Researcher: This site on a SPOR domain-containing protein from Pseudoalteromonas mixes exposed aromatic rings and backbone groups with charged side chains. A binder has to cover the greasy parts while offering partners to the polar groups it takes out of water. Our candidate is a helical minibinder of 70 residues.

The target sequence is: MSQNIIKVDSSPFLVNQHAALETVSAGSLNSTLIEQPFKHEYAFAVQLASVQSKPLLAYSVKKMTKRAPNIFQGEPILNIETATVEQHTFYRLKYGGYKYFKNAQADCEAIKRQGIDCFVSKYTDNRVYF

The starting binder is: MTLDEIYEILLDSFGDPPSMEQGREINRIFAEAGDVDGLFRRLERRFRNDEKIRRRIRIAREEVRRRRAQ

Predicted structure:
């Protein structure tokens, strides 16, 4: 289910992990990202946004990348959850993948220090690229 | 029972996921809590005027209680 603005890569992949491996020493905020083994049993992610359209989500990512380039450089792991709340559809942007709450929380605190709102949410496996 | 499992139960009980503001508050309370009972007391107090969220918190609290008794 690829989206025009938010490209979902349904390929199970090596490509995603390849990009993250190239930036491992600098690109990850304690995330259990691609550097982890191919065991994808993440429980948590850092939710960065919840907006009612995919164009707004893409715009939000552009603003976040500009505000915190050191966090978002190097093809960060981003997933989208589609949710319905009180008859409204929301697209939720989630950063990273974490087995433990503590690691997700630490990364969220670092993201907050850059002025980006977040909280630890459930991991959703629906990878997107911007 | 680990804190990670407790947070998963809490997130699962919400069915209708919280707003960014509510999620931030839930996350902050969880991160600051010293123990499980304190966690749920603070959550119930914080959301006492929101019946839907309060109900979800009670469901999570009961599920945690059940698992801890096993």
């Amino acid at each position: 289910m690829s989206q025009n603005i938010i490209k979902v890569d349904s390929s199970p992949f090596l490509v995603n992990q390849h990009a993250a491996l190239e930036t491992v020493s600098a690109g990850s905020l304690n995330s259990t990202l691609i550097e982890q083994p191919f065991k994808h049993e993440y429980a948590f992610a850092v939710q960065l946004a919840s907006v009612q359209s995919k164009p707004l989500l893409a715009y939000s990512v552009k603003k976040m990348t500009k505000r915190a380039p050191n966090i978002f450089q190097g093809e960060p792991i981003l997933n989208i959850e589609t949710a319905t709340v009180e008859q409204h559809t929301f697209y939720r942007l989630k950063y990273g993948g974490y087995k433990y709450f503590k690691n997700a929380q630490a990364d969220c605190e670092a993201i907050k220090r850059q002025g980006i709102d977040c909280f630890v949410s459930k991991y959703t496996d629906n990878r997107v690229y911007f | 029972m680990t804190l990670d499992e407790i947070y998963e139960i809490l997130l699962d009980s919400f069915g209708d996921p919280p707003s960014m503001e509510q999620g931030r508050e839930i996350n902050r309370i969880f991160a600051e809590a010293g123990d499980v009972d304190g966690l749920f007391r603070r959550l119930e107090r914080r959301f006492r005027n929101d019946e839907k969220i309060r109900r979800r918190i009670r469901i999570a609290r009961e599920e945690v209680r059940r698992r801890r008794a096993q």

Modeller: Every structure and outcome here is a computational prediction, and none comes from an assay. Each variant is built on the working design, the best so far, and compared with it.

Researcher: In binder helix 2, Met20 lies against target Gln47, Leu48, Ala49, Asp117 and Phe119, and binder Phe30 meets target Phe101. What is the effect of Met20Phe with Phe30Val?

Modeller: Unfavourable: predicted binding suffers, so neither is kept. Both positions retain their partners, and Phe20 adds target Cys118. A rigid ring may fit less well than flexible methionine, or valine may cover Phe101 less fully.

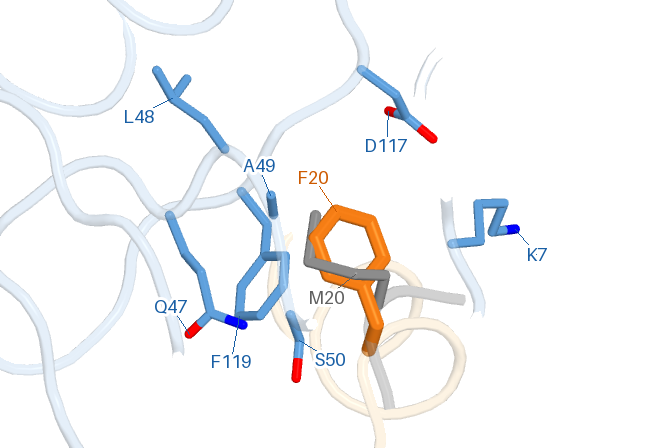
Met20Phe near target Gln47, Ala49 and Phe119, with the old side chain gray, the new one orange and target residues blue. Only one of the repeated predictions is pictured each time, with dashes for its possible hydrogen bonds; the discussion ignores those that don't recur across predictions.

Researcher: Leu11, in binder helix 1, touches target Phe44, Ser121 and Lys122. How does Leu11Gln compare with the working design?

Modeller: It is predicted to underperform by a wide margin and is dropped. Gln11 loses Phe44, and binder Asn27 loses its hydrogen bond to target Gln105. A polar amide is probably a poor substitute for leucine beside an aromatic ring.

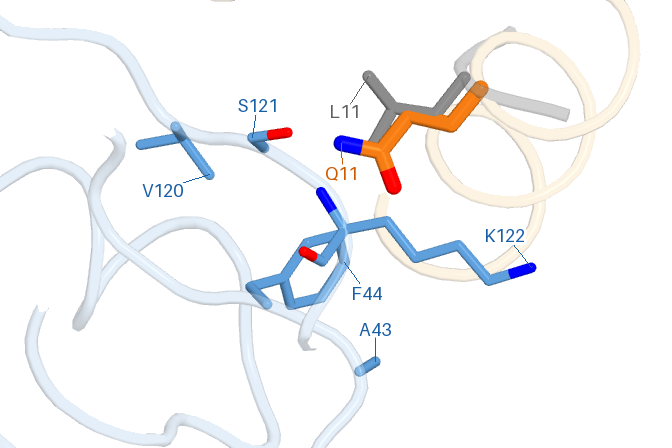
Leu11Gln beside target Phe44, Ser121 and Lys122.

Researcher: Asn27, in binder helix 2, rests against target Phe119 and Val120, hydrogen bonding to Gln105 and the Val120 backbone. Does Asn27Gln improve recognition?

Modeller: Yes, predicted recognition improves, and Gln27 joins the working design. It gives up the Gln105 bond, keeps its other contacts and reaches target Phe101, while binder Pro18 gains target Phe119. The extra methylene may let the amide hold the backbone while covering more aromatic surface.

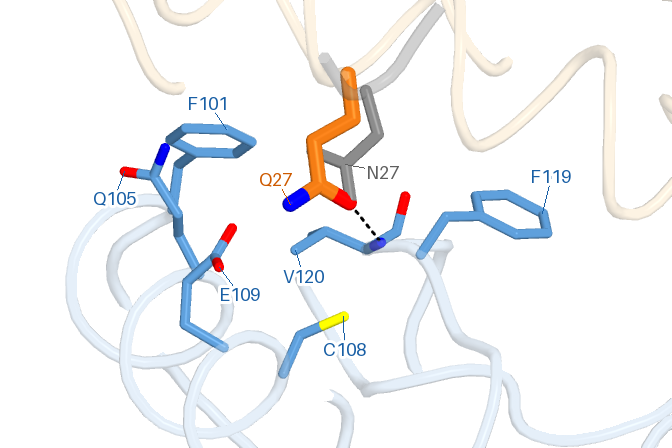
Asn27Gln among target Phe101, Gln105, Phe119 and Val120.

Researcher: Asp4, in binder helix 1, touches target Phe44 and Tyr100 and bonds to the Phe101 backbone. Would Asp4Tyr, with Gln27Phe at the Val120 contact, be a step backward?

Modeller: Yes, predicted binding worsens sharply, and both are discarded. No reliable placement emerges for the binder, so new contacts cannot be read. Replacing two backbone-bonding groups with bulky rings plausibly costs both anchoring and fit.

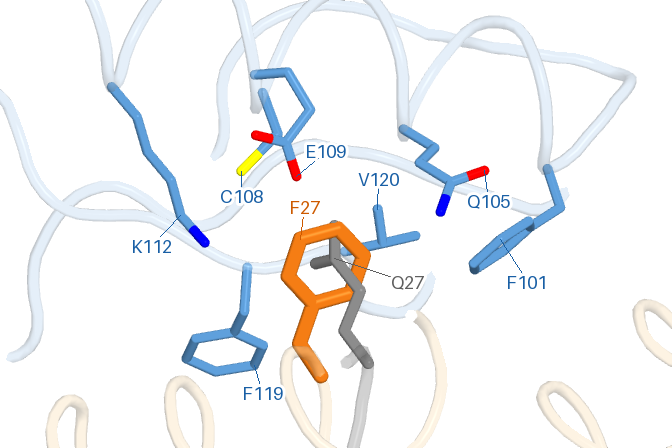
Gln27Phe near target Phe101, Phe119 and Val120.

Researcher: Binder Asp16, in the loop between helices 1 and 2, touches target Val85. What does Asp16Glu do alongside Asp4Pro, at the position bonded to the target's Phe101 backbone?

Modeller: Predicted binding suffers greatly, so both aspartates stay. The bound arrangement is uncertain. Proline cannot reproduce aspartate's side-chain hydrogen bonding, which may matter, but the loop swap could also contribute.

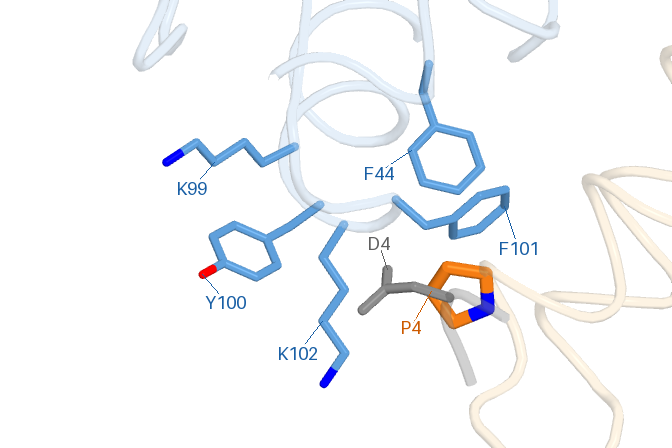
Asp4Pro near target Phe44, Tyr100 and Phe101.

Researcher: Tyr7, in binder helix 1, contacts target Phe44, Phe101 and Val120 and bonds to the Val120 backbone. How does Tyr7Met measure up?

Modeller: It is expected to fall far short of the working design and is set aside, with no dependable model of the complex. Tyrosine probably does two jobs, fitting its ring among aromatics and offering its hydroxyl to the backbone. Methionine has neither group.

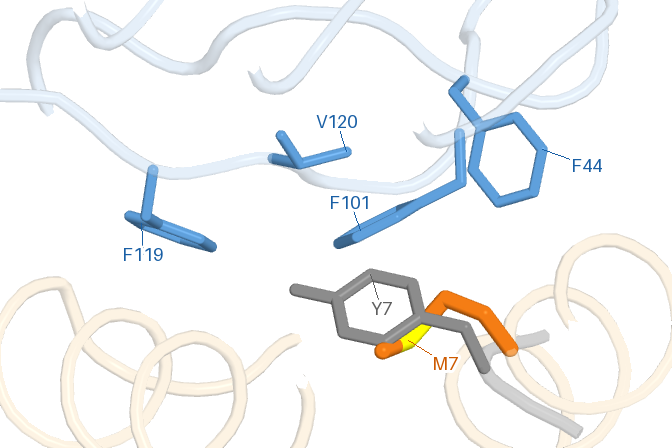
Tyr7Met among target Phe44, Phe101 and Val120.

Researcher: Binder Gln27 bonds to the target's Val120 backbone, and both it and binder Phe30 touch target Phe101. Does Gln27Val with Phe30Tyr give better recognition?

Modeller: No, computed recognition is much worse, and the pair is rejected. Where the binder sits is unclear. Valine is short and lacks an amide, so it probably forfeits the backbone bond, though tyrosine's added hydroxyl may also be unwelcome.

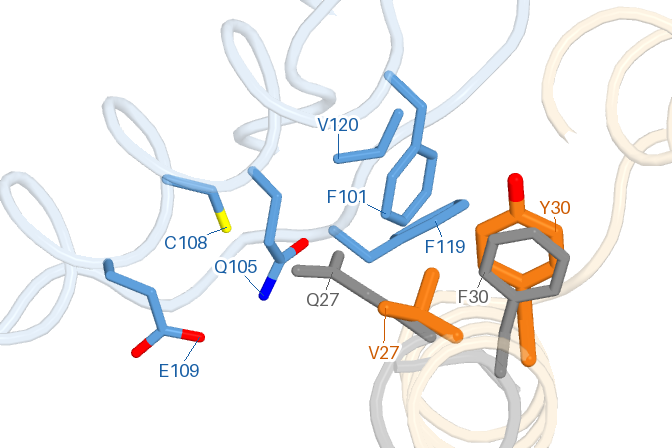
Gln27Val and Phe30Tyr near target Phe101, Gln105 and Val120.

Researcher: Arg24, in binder helix 2, forms a salt bridge with target Asp117, while binder Asp4 holds the target's Phe101 backbone. Would Asp4Asn with Arg24Ser set the binder back?

Modeller: No, the prediction is more like standing still, and the working design is unchanged. Asn4 keeps aspartate's contacts and adds a bond to the target's Lys99 backbone. Ser24 trades the salt bridge for a hydrogen bond to target Lys112. Both swaps may be tolerated, or their effects may cancel.

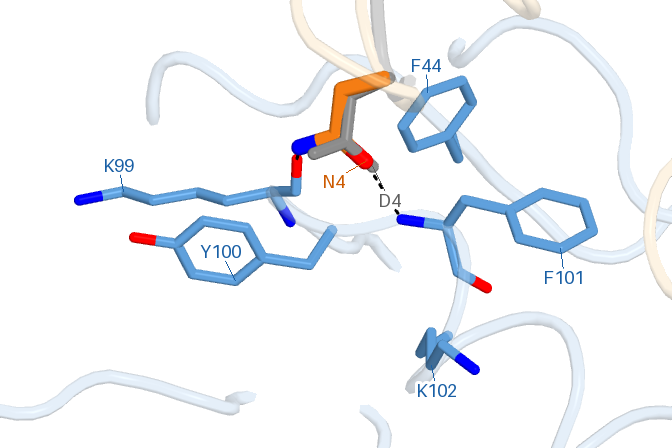
Asp4Asn beside target Lys99, Tyr100 and Phe101.

Researcher: In binder helix 1, Glu8 touches target Ala43 and Phe44, and binder Leu11 shares that ring. What is the effect of Glu8Arg with Leu11Gln?

Modeller: Strongly unfavourable for predicted binding, so neither carries forward. Both positions lose Phe44, and binder Asp12 loses its salt bridge to target Lys122. New bridges from binder Asp16 to target Arg92 and Lys94 apparently cannot compensate. Leu11Gln is damaging alone, so arginine's share is unknown.

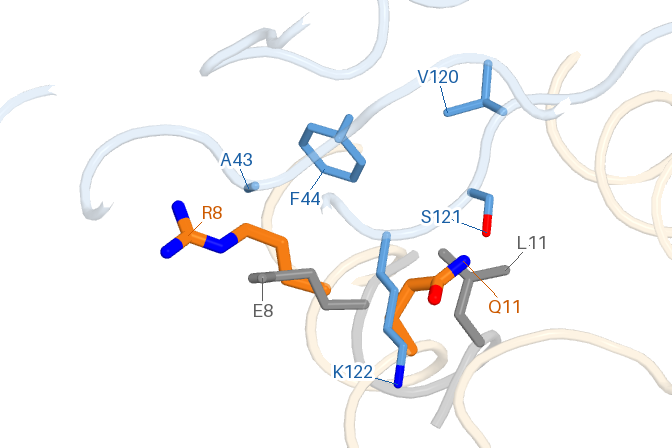
Glu8Arg and Leu11Gln near target Ala43, Phe44 and Lys122.

Researcher: Binder Asp4 and Phe30 both engage target Phe101, one by hydrogen bonding and the other by packing. How does Asp4Glu with Phe30Met compare?

Modeller: It is predicted to underperform badly and is dropped. No trustworthy binding geometry is available to explain why. Glutamate may carry the charge too far for the backbone bond, or methionine may replace the ring poorly.

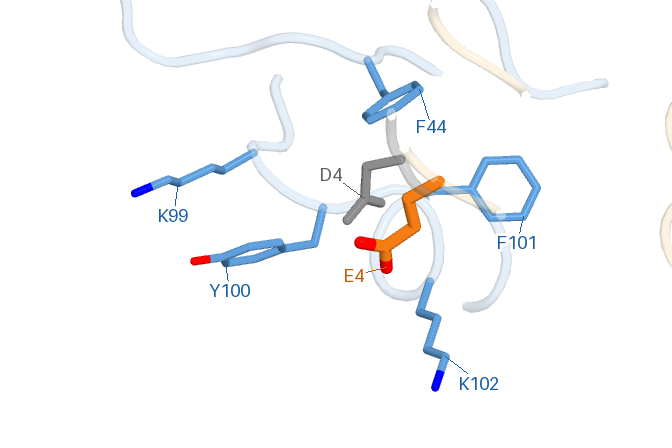
Asp4Glu near target Phe44, Tyr100 and Phe101.

Researcher: Binder Pro17, in the loop, leans on target Arg92, and Ala31, in binder helix 2, just grazes target Gln105. Do Pro17Thr and Ala31Leu improve recognition?

Modeller: Yes, modelled recognition improves, and both enter the working design. Leu31 settles against target Phe101 and Gln105. Thr17 only brushes target Val85, but binder Asp16 and Pro18 gain backbone hydrogen bonds with Arg92, although Asp16 also nears the like charge of target Glu81. Fuller hydrophobic cover, a more adaptable loop or both could explain the gain.

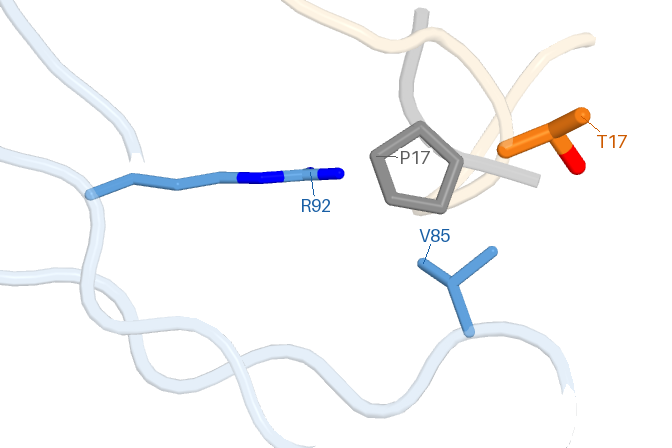
Pro17Thr beside target Val85 and Arg92.

Researcher: Binder Asp4 and Leu11 both touch target Phe44. Would Asp4Asn with Leu11Phe be a step backward?

Modeller: Yes, a large one in predicted binding, and neither is adopted. The binder has no well-defined placement. Since Asn4 appears in an earlier neutral variant, suspicion falls on Phe11, whose ring may be too bulky here, though this pair does not isolate it.

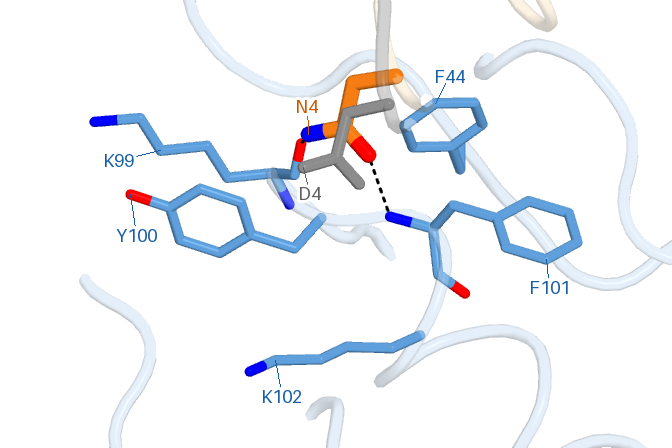
Asp4Asn near target Phe44, Tyr100 and Phe101.

Researcher: Phe14 and Gly15, in the binder loop, make no consistent contact with the target. What is the effect of Phe14Trp with Gly15Pro?

Modeller: Favourable: predicted binding improves, and both are kept. Neither new residue steadily touches the target. However, binder Thr17 now hydrogen bonds to target Glu81 and takes over the backbone bonding with target Arg92, while binder Asp16 no longer sits close to Glu81. The benefit is probably indirect, perhaps through proline restricting the loop, but tryptophan may contribute too.

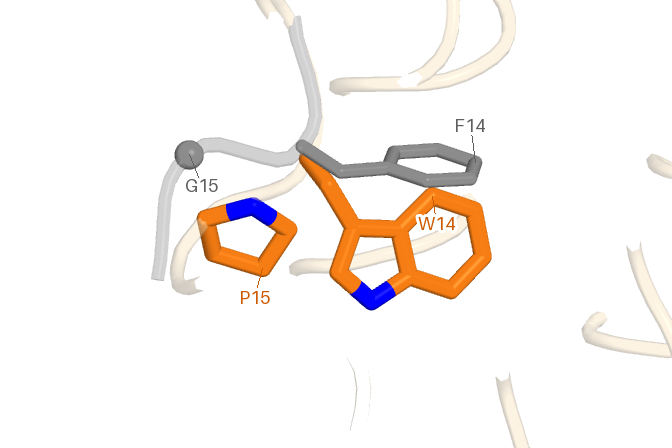
Phe14Trp and Gly15Pro, with the old binder laid onto the new pose and no target residue near enough to draw.

Researcher: Binder Glu8 touches target Phe44, and binder Leu11 spans target Phe44, Ser121 and Lys122. How does Glu8Asp with Leu11Val fare against the working design?

Modeller: It is expected to do far worse and is left behind. Asp8 still reaches Phe44, but Val11 retains only Lys122. The shorter hydrophobic side chain looks the likelier cause.

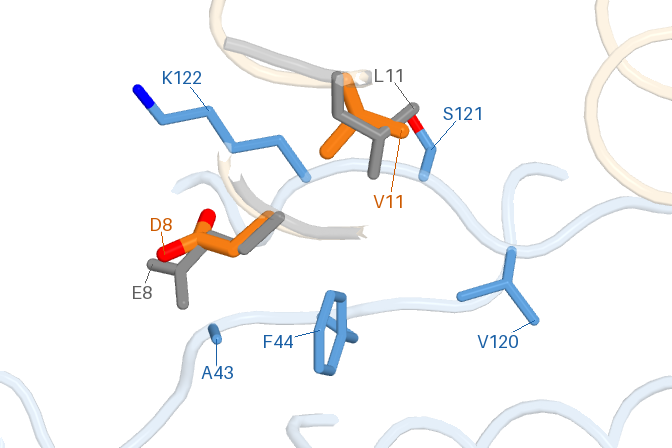
Glu8Asp and Leu11Val near target Phe44, Ser121 and Lys122.

Researcher: Binder Asp12, in helix 1, and Arg24 form salt bridges with target Lys122 and Asp117, respectively. Does Asp12Leu with Arg24Lys confer better recognition?

Modeller: No, predicted recognition worsens greatly, so both are declined. Leu12 finds no stable partner, whereas Lys24 preserves its bridge and adds target Phe119. Losing the charge pair with Lys122 is the more plausible cost, although neither swap appears alone.

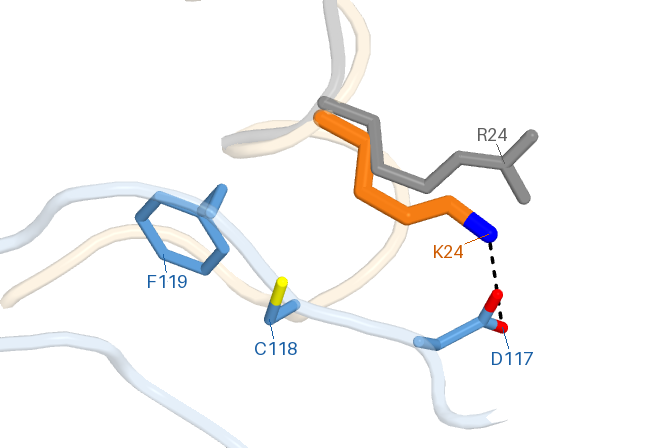
Arg24Lys beside target Asp117, Cys118 and Phe119.

Researcher: Would Arg24Lys, at that Asp117 bridge, be a setback when paired with Tyr7Met, which replaces the residue bonded to target Val120 beside Phe44 and Phe101?

Modeller: Yes, computed binding is much weaker, and the working design stands. Met7 touches both target rings but loses Val120 and its backbone bond, while Lys24 again keeps the bridge. Together with Tyr7Met alone, this suggests that hydrophobic contact is not enough at position 7.

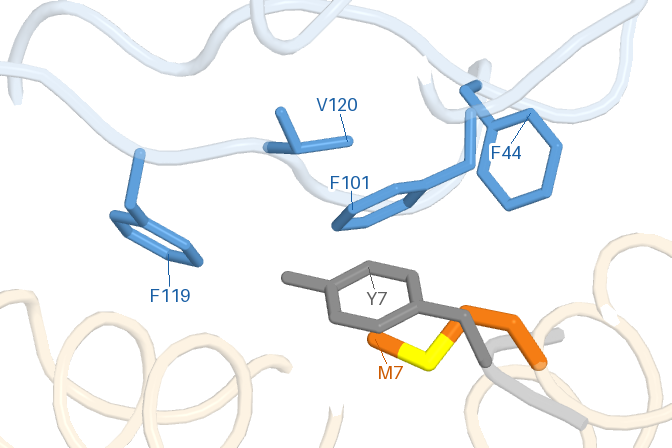
Tyr7Met near target Phe44, Phe101 and Val120.

Researcher: What does Leu11Val do by itself, where the binder's leucine meets target Phe44, Ser121 and Lys122?

Modeller: Predicted binding suffers heavily, so leucine stays. Val11 again loses Phe44 and Ser121, and it needs no swap at position 8 to do harm. Valine is hydrophobic but apparently lacks the reach.

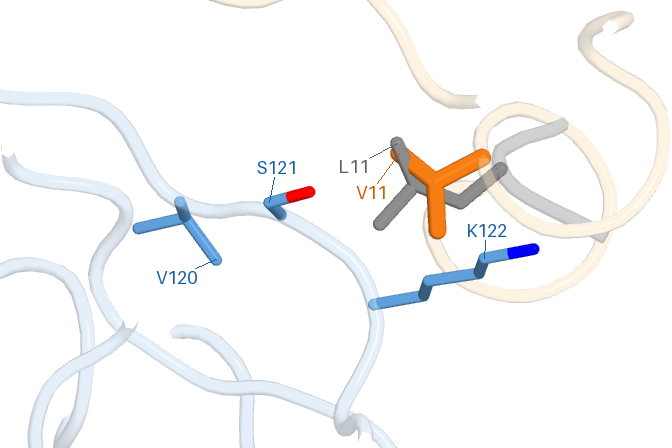
Leu11Val near target Val120, Ser121 and Lys122, with the old binder laid onto the new pose.

Researcher: Which design comes out best overall?

Modeller: The one carrying Phe14Trp, Gly15Pro, Pro17Thr, Asn27Gln and Ala31Leu. It is predicted to bind far better than the start, and its interface is modelled with confidence.

Its sequence is: MTLDEIYEILLDSWPDTPSMEQGREIQRIFLEAGDVDGLFRRLERRFRNDEKIRRRIRIAREEVRRRRAQ

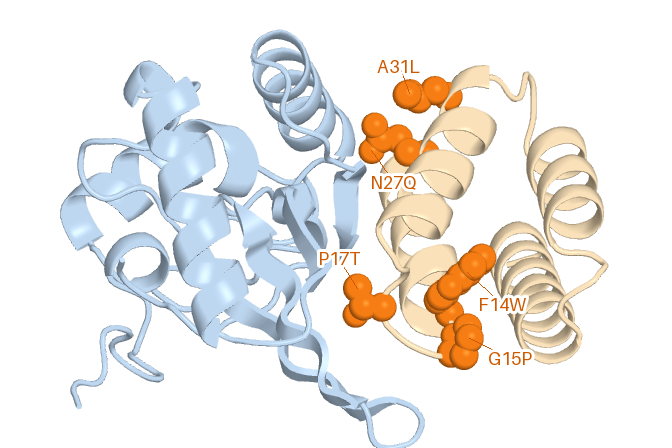
The whole final complex, with the target pale blue, the binder pale orange and side chains that differ from the start as orange spheres.

Researcher: What does this target want from a binder?

Modeller: The predictions favour covering its aromatic rings while hydrogen bonding to its backbone. The clearest cases are binder Tyr7 and Gln27, which combine packing with bonds to the target's Val120 backbone, and binder Leu11, which is hydrophobic and long enough to reach target Phe44.

Paired swaps give softer support for a short polar residue at binder position 4, an acid at 12 facing target Lys122, flexible methionine at 20, and phenylalanine at 30 with leucine at 31 over target Phe101. They also favour a binder loop that presents Thr17 to target Glu81 and Arg92. The salt bridge from binder Arg24 may be replaceable.

The predictions argue against shortening Leu11, making it polar or trading Tyr7 for methionine. More tentatively, they disfavour removing the charge at 12 or giving positions 4 and 27 side chains that cannot maintain their bonds to the target backbone.